Biochemist: The target is small ribosomal subunit protein bS6 from Chloroflexota.

Target sequence: MHNYELVYILQADLDEATLAATVDSIETLIKNSKGEIVKVDRWGKRHLAYPIRKMNEGYYVFISLQLNPNEVANIKRSLGYNEQVLRYLVVRVD

Starting minibinder: MSKRERRMLRLMELLSPIMPPGFSIEKLGDGKVKVEFDFPPLDEEARKRLEKIAREYAKEHEEEILRILEEQ

A model of the two together, with the target as the first chain:
Amino acid sequence: MHNYELVYILQADLDEATLAATVDSIETLIKNSKGEIVKVDRWGKRHLAYPIRKMNEGYYVFISLQLNPNEVANIKRSLGYNEQVLRYLVVRVD
Amino acid sequence: MSKRERRMLRLMELLSPIMPPGFSIEKLGDGKVKVEFDFPPLDEEARKRLEKIAREYAKEHEEEILRILEEQ
């Protein structure tokens, strides 16, 4: 188990139900990978430094978590397949 | 949003010129970083070319990545 920080960016035009469901699904993904969520901080809508899919805004979510390094690839793969996720960054901080 | 959390924004912005859909950063402990990139499905040659460009960019900015990771 190591300490990671995850930021992911969702499409800014999601309705509230889809947004909540997507956030819940990503948290469930982490828990199903035997990860431990330390903190979730919804940073909200922010301007993108570069347009993504011709969008100039994204909805940012920060998660501080503990995860086995063996699971990082699965987390990244699942985030990459999620149609609602524009970008993600995983940083090992320990 | 804490100062530590803001460093994640700075990392995303620093790497945004060549940013793939996703990537990960790991500090290696000897003044180096490991950066992995997740590109969308592309033909094999285009993918290899983009991966090479992205790795070279991350290497050029390795010291800045470390400074951001180590900020208090």

Structural biologist: All structures and binding outcomes here are computed, not measured.

Biochemist: Does the first step, E13R, make the binder bind better?

Structural biologist: No, it is predicted to bind worse. In the binder's first helix, E13 only grazes target A49. Arginine brings a positive charge near target R46, and repulsion probably outweighs a new hydrogen bond from binder M19's backbone to target R87.

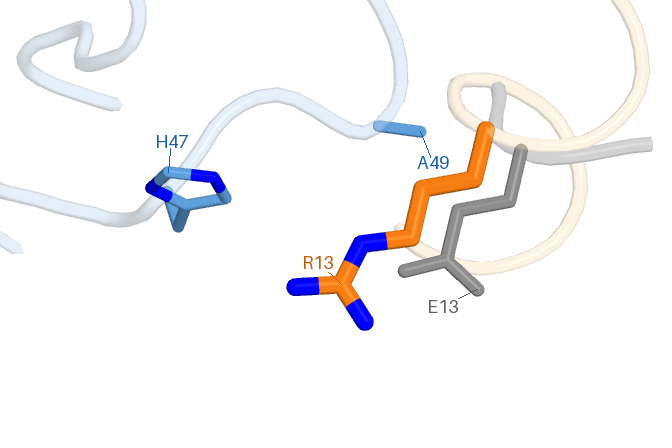
E13R near target H47 and A49, with the old side chain gray, the new one orange and target residues blue. Throughout, dashed lines are the polar contacts of just the one model drawn; only those that persist from model to model count as bonds in the text.

Biochemist: Does R4I/S24Y/E26Y bind less well than the incumbent, our best design so far?

Structural biologist: Yes, less well in the prediction. The binder's helical I4 reaches target F62, and Y24 on its first strand spreads over target V72, K76, Y88 and V90. But the tyrosines give up a hydrogen bond to target K76 and a salt bridge to target R92. No single mutation can be blamed.

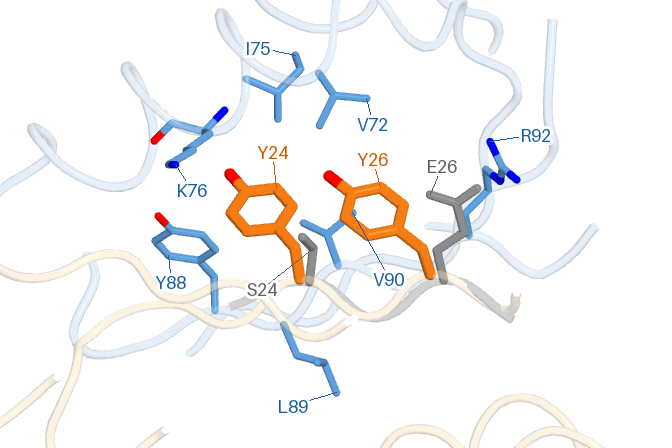
S24Y/E26Y with target V72, K76, Y88, V90 and R92.

Biochemist: Is M12I an improvement?

Structural biologist: No, predicted binding is on par. From the first helix, either side chain rests against target V7, I9 and L89, and isoleucine adds target Y88. This greasy patch seems to accept different hydrophobic shapes. The starting design stays.

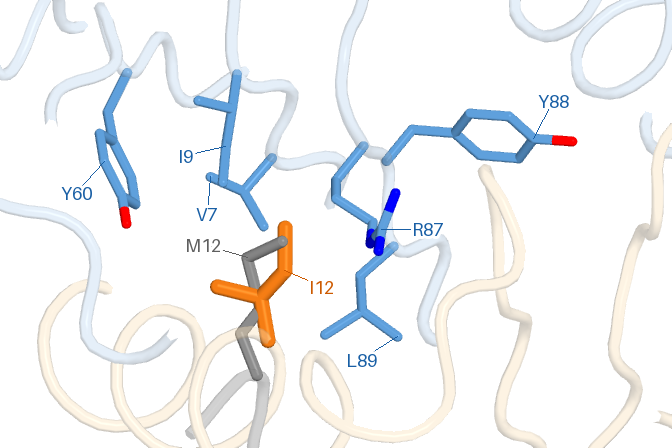
M12I among target V7, I9, Y88 and L89.

Biochemist: What happens when the binder carries E5S?

Structural biologist: Binding is expected to deteriorate. Binder E5, in the first helix, forms a salt bridge with target K39 and lies against target W43 and F62. Serine keeps only the W43 contact. Glutamate's charge and reach apparently matter, despite the nearby negative charge of target D41.

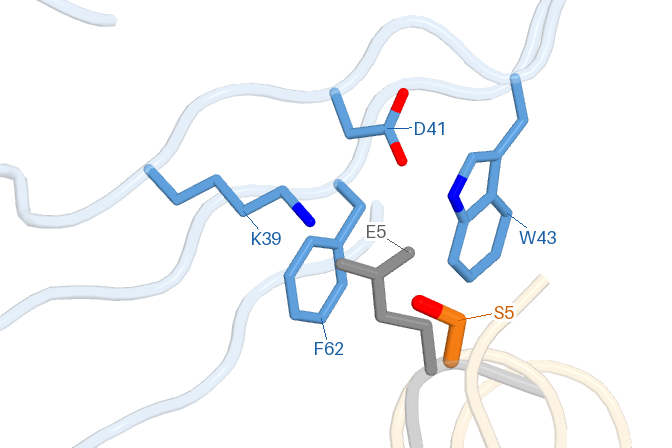
E5S with target K39, D41, W43 and F62.

Biochemist: How does E26I compare with the incumbent in affinity?

Structural biologist: The predictions match closely, so it is not kept. Isoleucine on the first strand still leans on target R92 without the salt bridge, suggesting that this charge pair is dispensable.

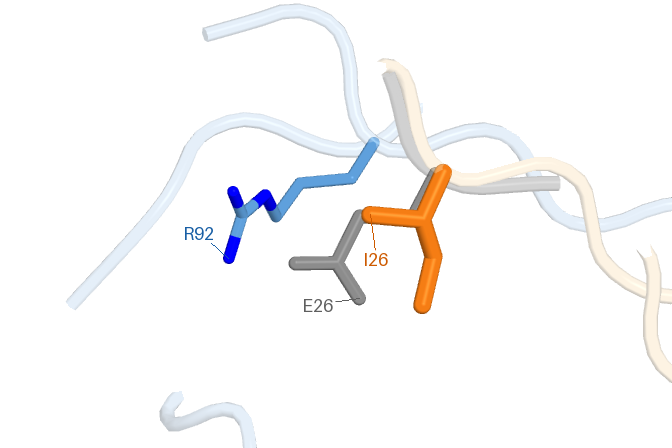
E26I beside target R92.

Biochemist: Is P21Q harmful or helpful to the complex?

Structural biologist: Helpful, the model says. This residue opens the binder's first strand, pairing backbone to backbone with target Y88. Glutamine preserves that pairing, touches target G80 and hydrogen-bonds to its backbone. The gain plausibly comes from a flexible polar side chain, which proline lacks. P21Q is carried forward.

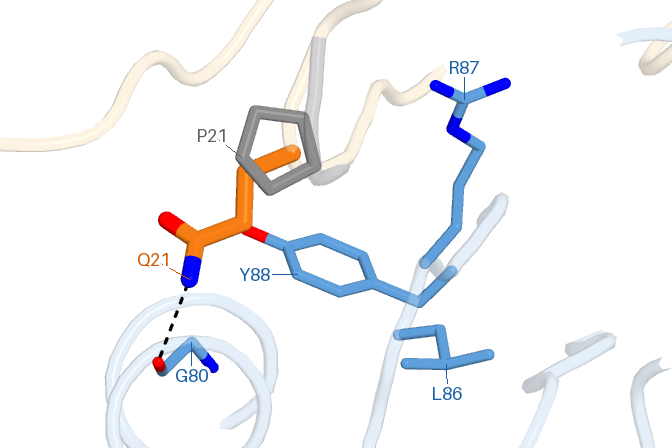
P21Q near target G80 and Y88.

Biochemist: Does L69K strengthen binding?

Structural biologist: No, predicted binding is far worse, and the variant cannot be placed reliably on the target. L69, in the binder's second helix, only skims target V91, so its contacts don't explain this. Perhaps lysine disrupts hydrophobic packing within the binder.

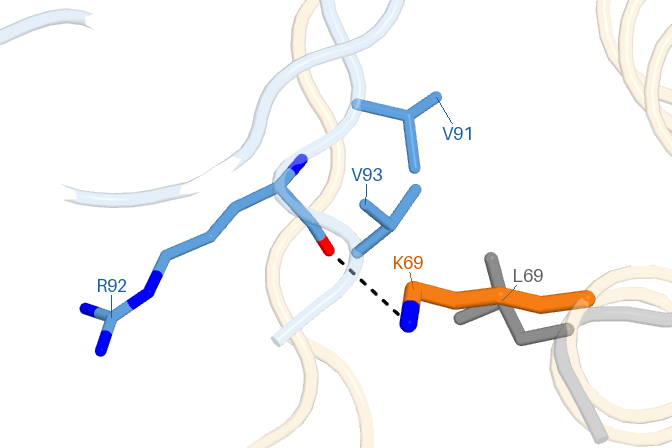
The L69K site near target V91, R92 and V93.

Biochemist: Does P20A/K27R/P41H bind less well than the incumbent?

Structural biologist: No, it is predicted to bind far better. In the binder's loops, A20 retains the backbone hydrogen bond to target R87, while H41 gains a contact with target Y81, whose aromatic ring may suit histidine. On the first strand, R27 now brushes target V93. Binder L11 also meets target L89, and binder S16's backbone bonds to target R87, though binder D38 loses its salt bridge to target K76. The credit can't be divided, and all three mutations join the incumbent.

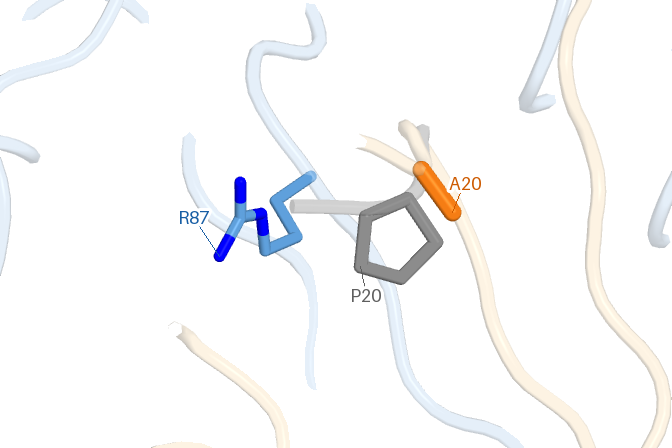
P20A beside target R87.

Biochemist: Is D38E/K48R/E71A an improvement on that?

Structural biologist: No, it is computed to be on par and is set aside. On the binder's second strand, E38 sits against target Y88 as aspartate does. Binder positions 48 and 71 have no consistent target contact before or after.

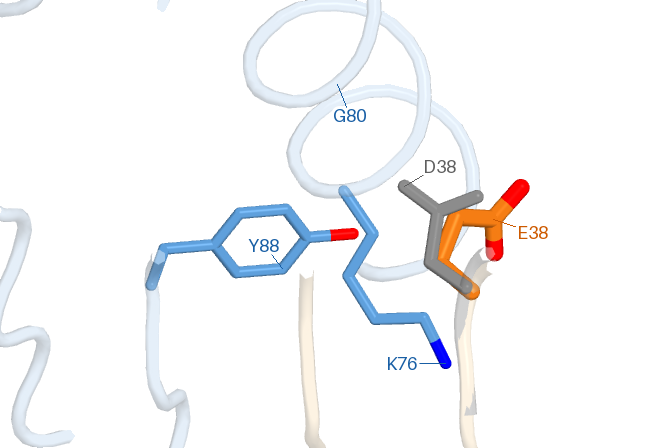
D38E with target K76, G80 and Y88.

Biochemist: What happens with D38E alone?

Structural biologist: Predicted binding stays level, so the incumbent stands. Binder D38 hydrogen-bonds to target Y88, whereas the longer glutamate here only grazes target K76 and Y88. That bond appears to contribute little.

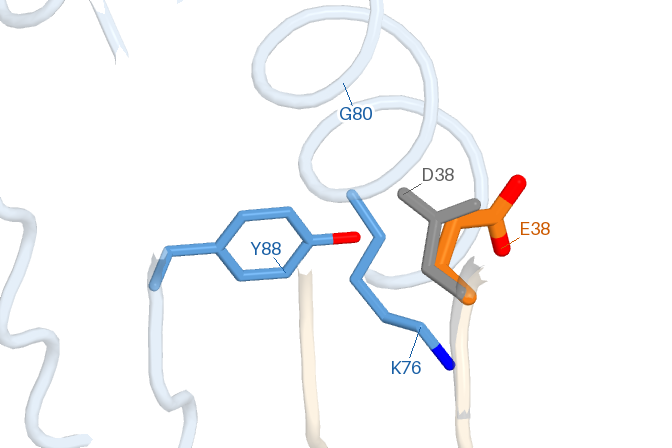
D38E near target K76, G80 and Y88.

Biochemist: How does M8A compare in affinity?

Structural biologist: It closely matches the incumbent's modelled affinity and is not adopted. From the first helix, methionine covers target E5, L6, V7, F62, L89 and V91, while alanine reaches only F62. Binder L11 shifts from target L89 to V91, but the contacts don't really explain why losing so much packing costs so little.

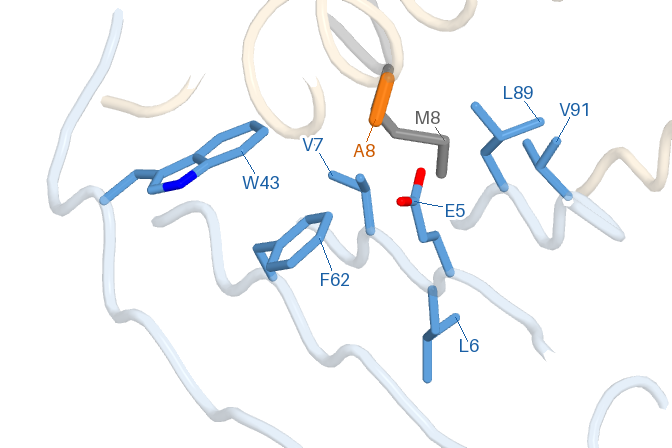
M8A facing target V7, F62, L89 and V91.

Biochemist: Is E5N/P17I/I18Q harmful or helpful?

Structural biologist: Very harmful, by prediction. Binder N5 still touches target W43 but loses its hydrogen bond there, the salt bridge to target K39 and the packing against target F62. In the loop after the helix, binder position 17 leaves target Y50, and position 18 loses its faint touch on target R87. The echo of E5S implicates position 5, though the loop mutations may contribute.

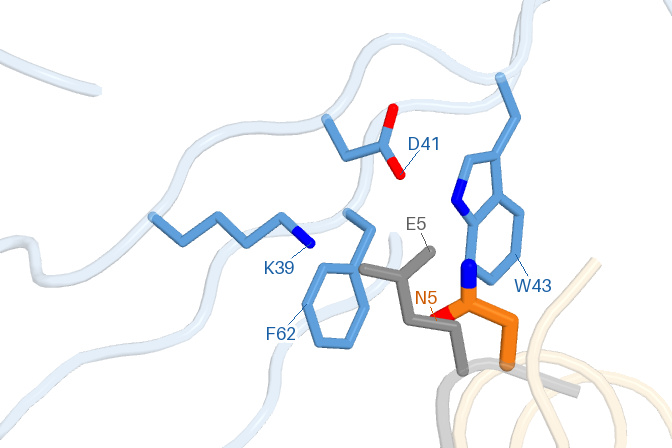
E5N with target K39, D41, W43 and F62.

Biochemist: Does F23Y make the binder bind better?

Structural biologist: No, predicted binding stays about the same. Both residues pair the first strand's backbone with target Y88 and V90. Tyrosine adds a hydrogen bond to target R87, but binder S16 loses its own, so the changes may cancel. Phenylalanine stays.

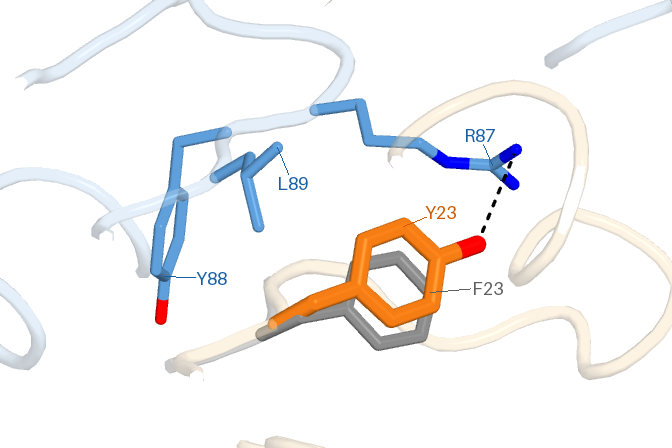
F23Y beside target R87, Y88 and L89.

Biochemist: Does L11A/G22K/R27H bind less well than the incumbent?

Structural biologist: Yes, far less well in the model, with no trustworthy bound arrangement. In the incumbent, helical L11 rests on target L89, while strand residues G22 and R27 lightly touch target Y88 and V93, respectively. Lysine might crowd the strand pairing, or alanine might weaken packing, but this step cannot separate the causes.

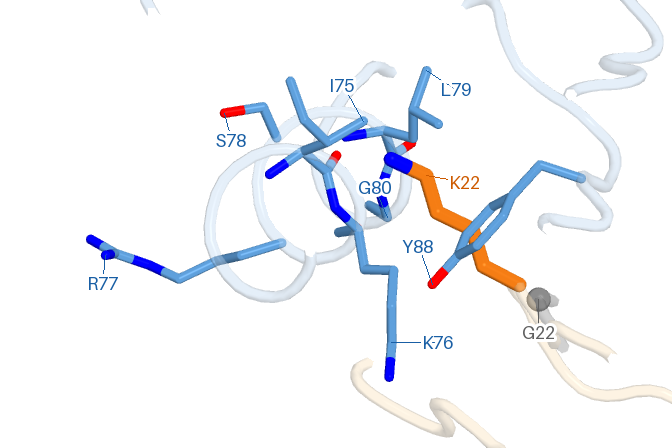
G22K, overlaid on the incumbent's pose, near target K76, G80 and Y88.

Biochemist: Is M12L/S16A/E63A an improvement?

Structural biologist: No, it is predicted to be on par and is left behind. In the first helix, L12 holds target V7, R87 and L89 but lets go of I9 and Y88, again suggesting latitude in hydrophobic shape. Binder A16 stays against target Y50 without the backbone bond to R87. Position 63, in the binder's second helix, makes no lasting target contact either way.

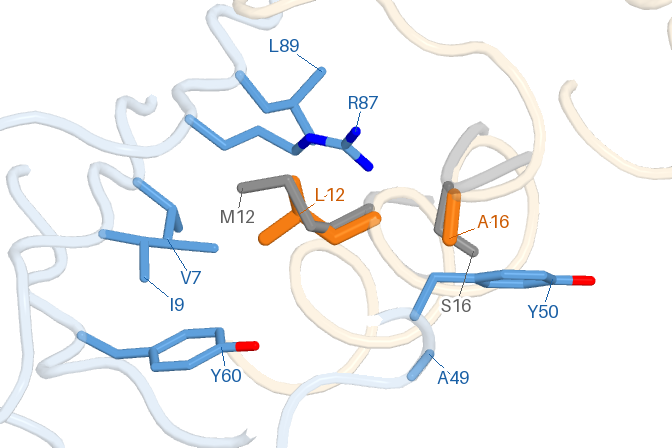
M12L/S16A with target V7, Y50, R87 and L89.

Biochemist: What happens when the binder carries R7E?

Structural biologist: Binding is expected to weaken. R7, in the binder's first helix, forms a salt bridge with target E5. Glutamate cannot pair with another acid, which probably explains the drop, even though binder D38 regains its bridge to target K76.

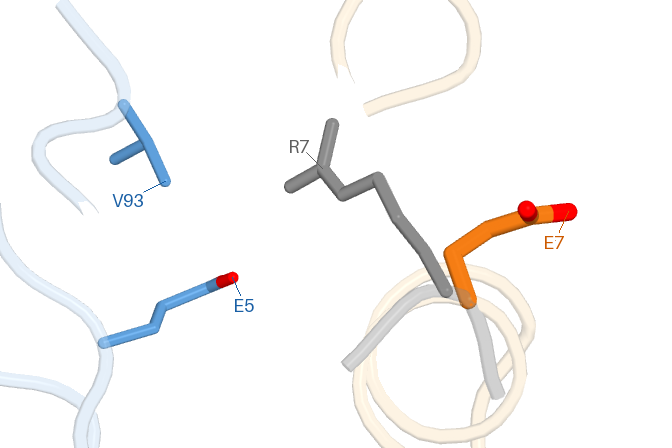
R7E near target E5 and V93.

Biochemist: How does R27H alone compare with the incumbent?

Structural biologist: Its predicted affinity falls short. Arginine on the first strand just reaches target V93, and histidine loses that touch. So faint a contact hardly explains the result, though arginine's length or charge may matter. This mutation could account for part of the L11A/G22K/R27H loss.

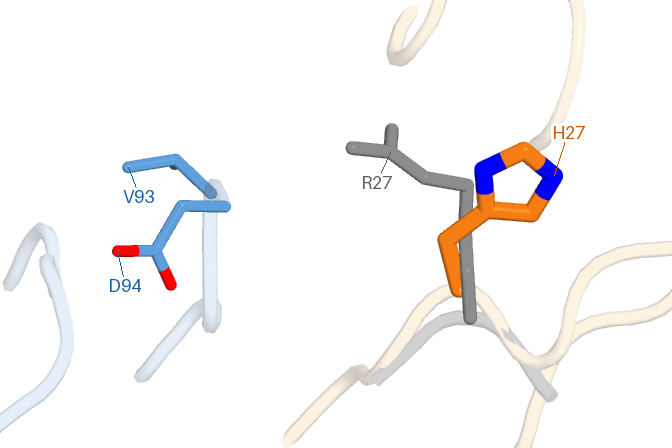
R27H near target V93 and D94.

Biochemist: Which design is best overall?

Structural biologist: The one carrying P20A/P21Q/K27R/P41H. It is predicted to bind far better than the start, with a confidently modelled interface.

Final sequence: MSKRERRMLRLMELLSPIMAQGFSIERLGDGKVKVEFDFPHLDEEARKRLEKIAREYAKEHEEEILRILEEQ

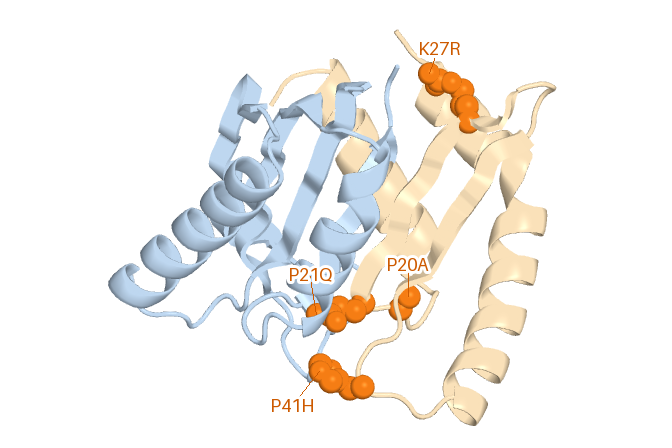
The final complex, with the target pale blue, the binder pale orange and the P20A/P21Q/K27R/P41H side chains as orange spheres.

Biochemist: What does this target want from a binder?

Structural biologist: The predictions favor a strand whose backbone, at binder positions 21, 23 and 25, pairs with target Y88, V90 and R92, with glutamine at 21 reaching target G80. They favor binder A20, R27 and H41 as a group, and arginine over histidine at 27.

Alongside, they favor a helix with glutamate at 5 for target K39 and W43, arginine at 7 for target E5, and a hydrophobic residue at 12 for target V7 and L89. Binder positions 8, 23, 26 and 38 tolerate the single mutations tried, so extensive contact need not mean importance.

In the binder, they argue against shortening and neutralizing E5, reversing the charge at 7, placing arginine at 13 near target R46, or putting lysine in place of L69.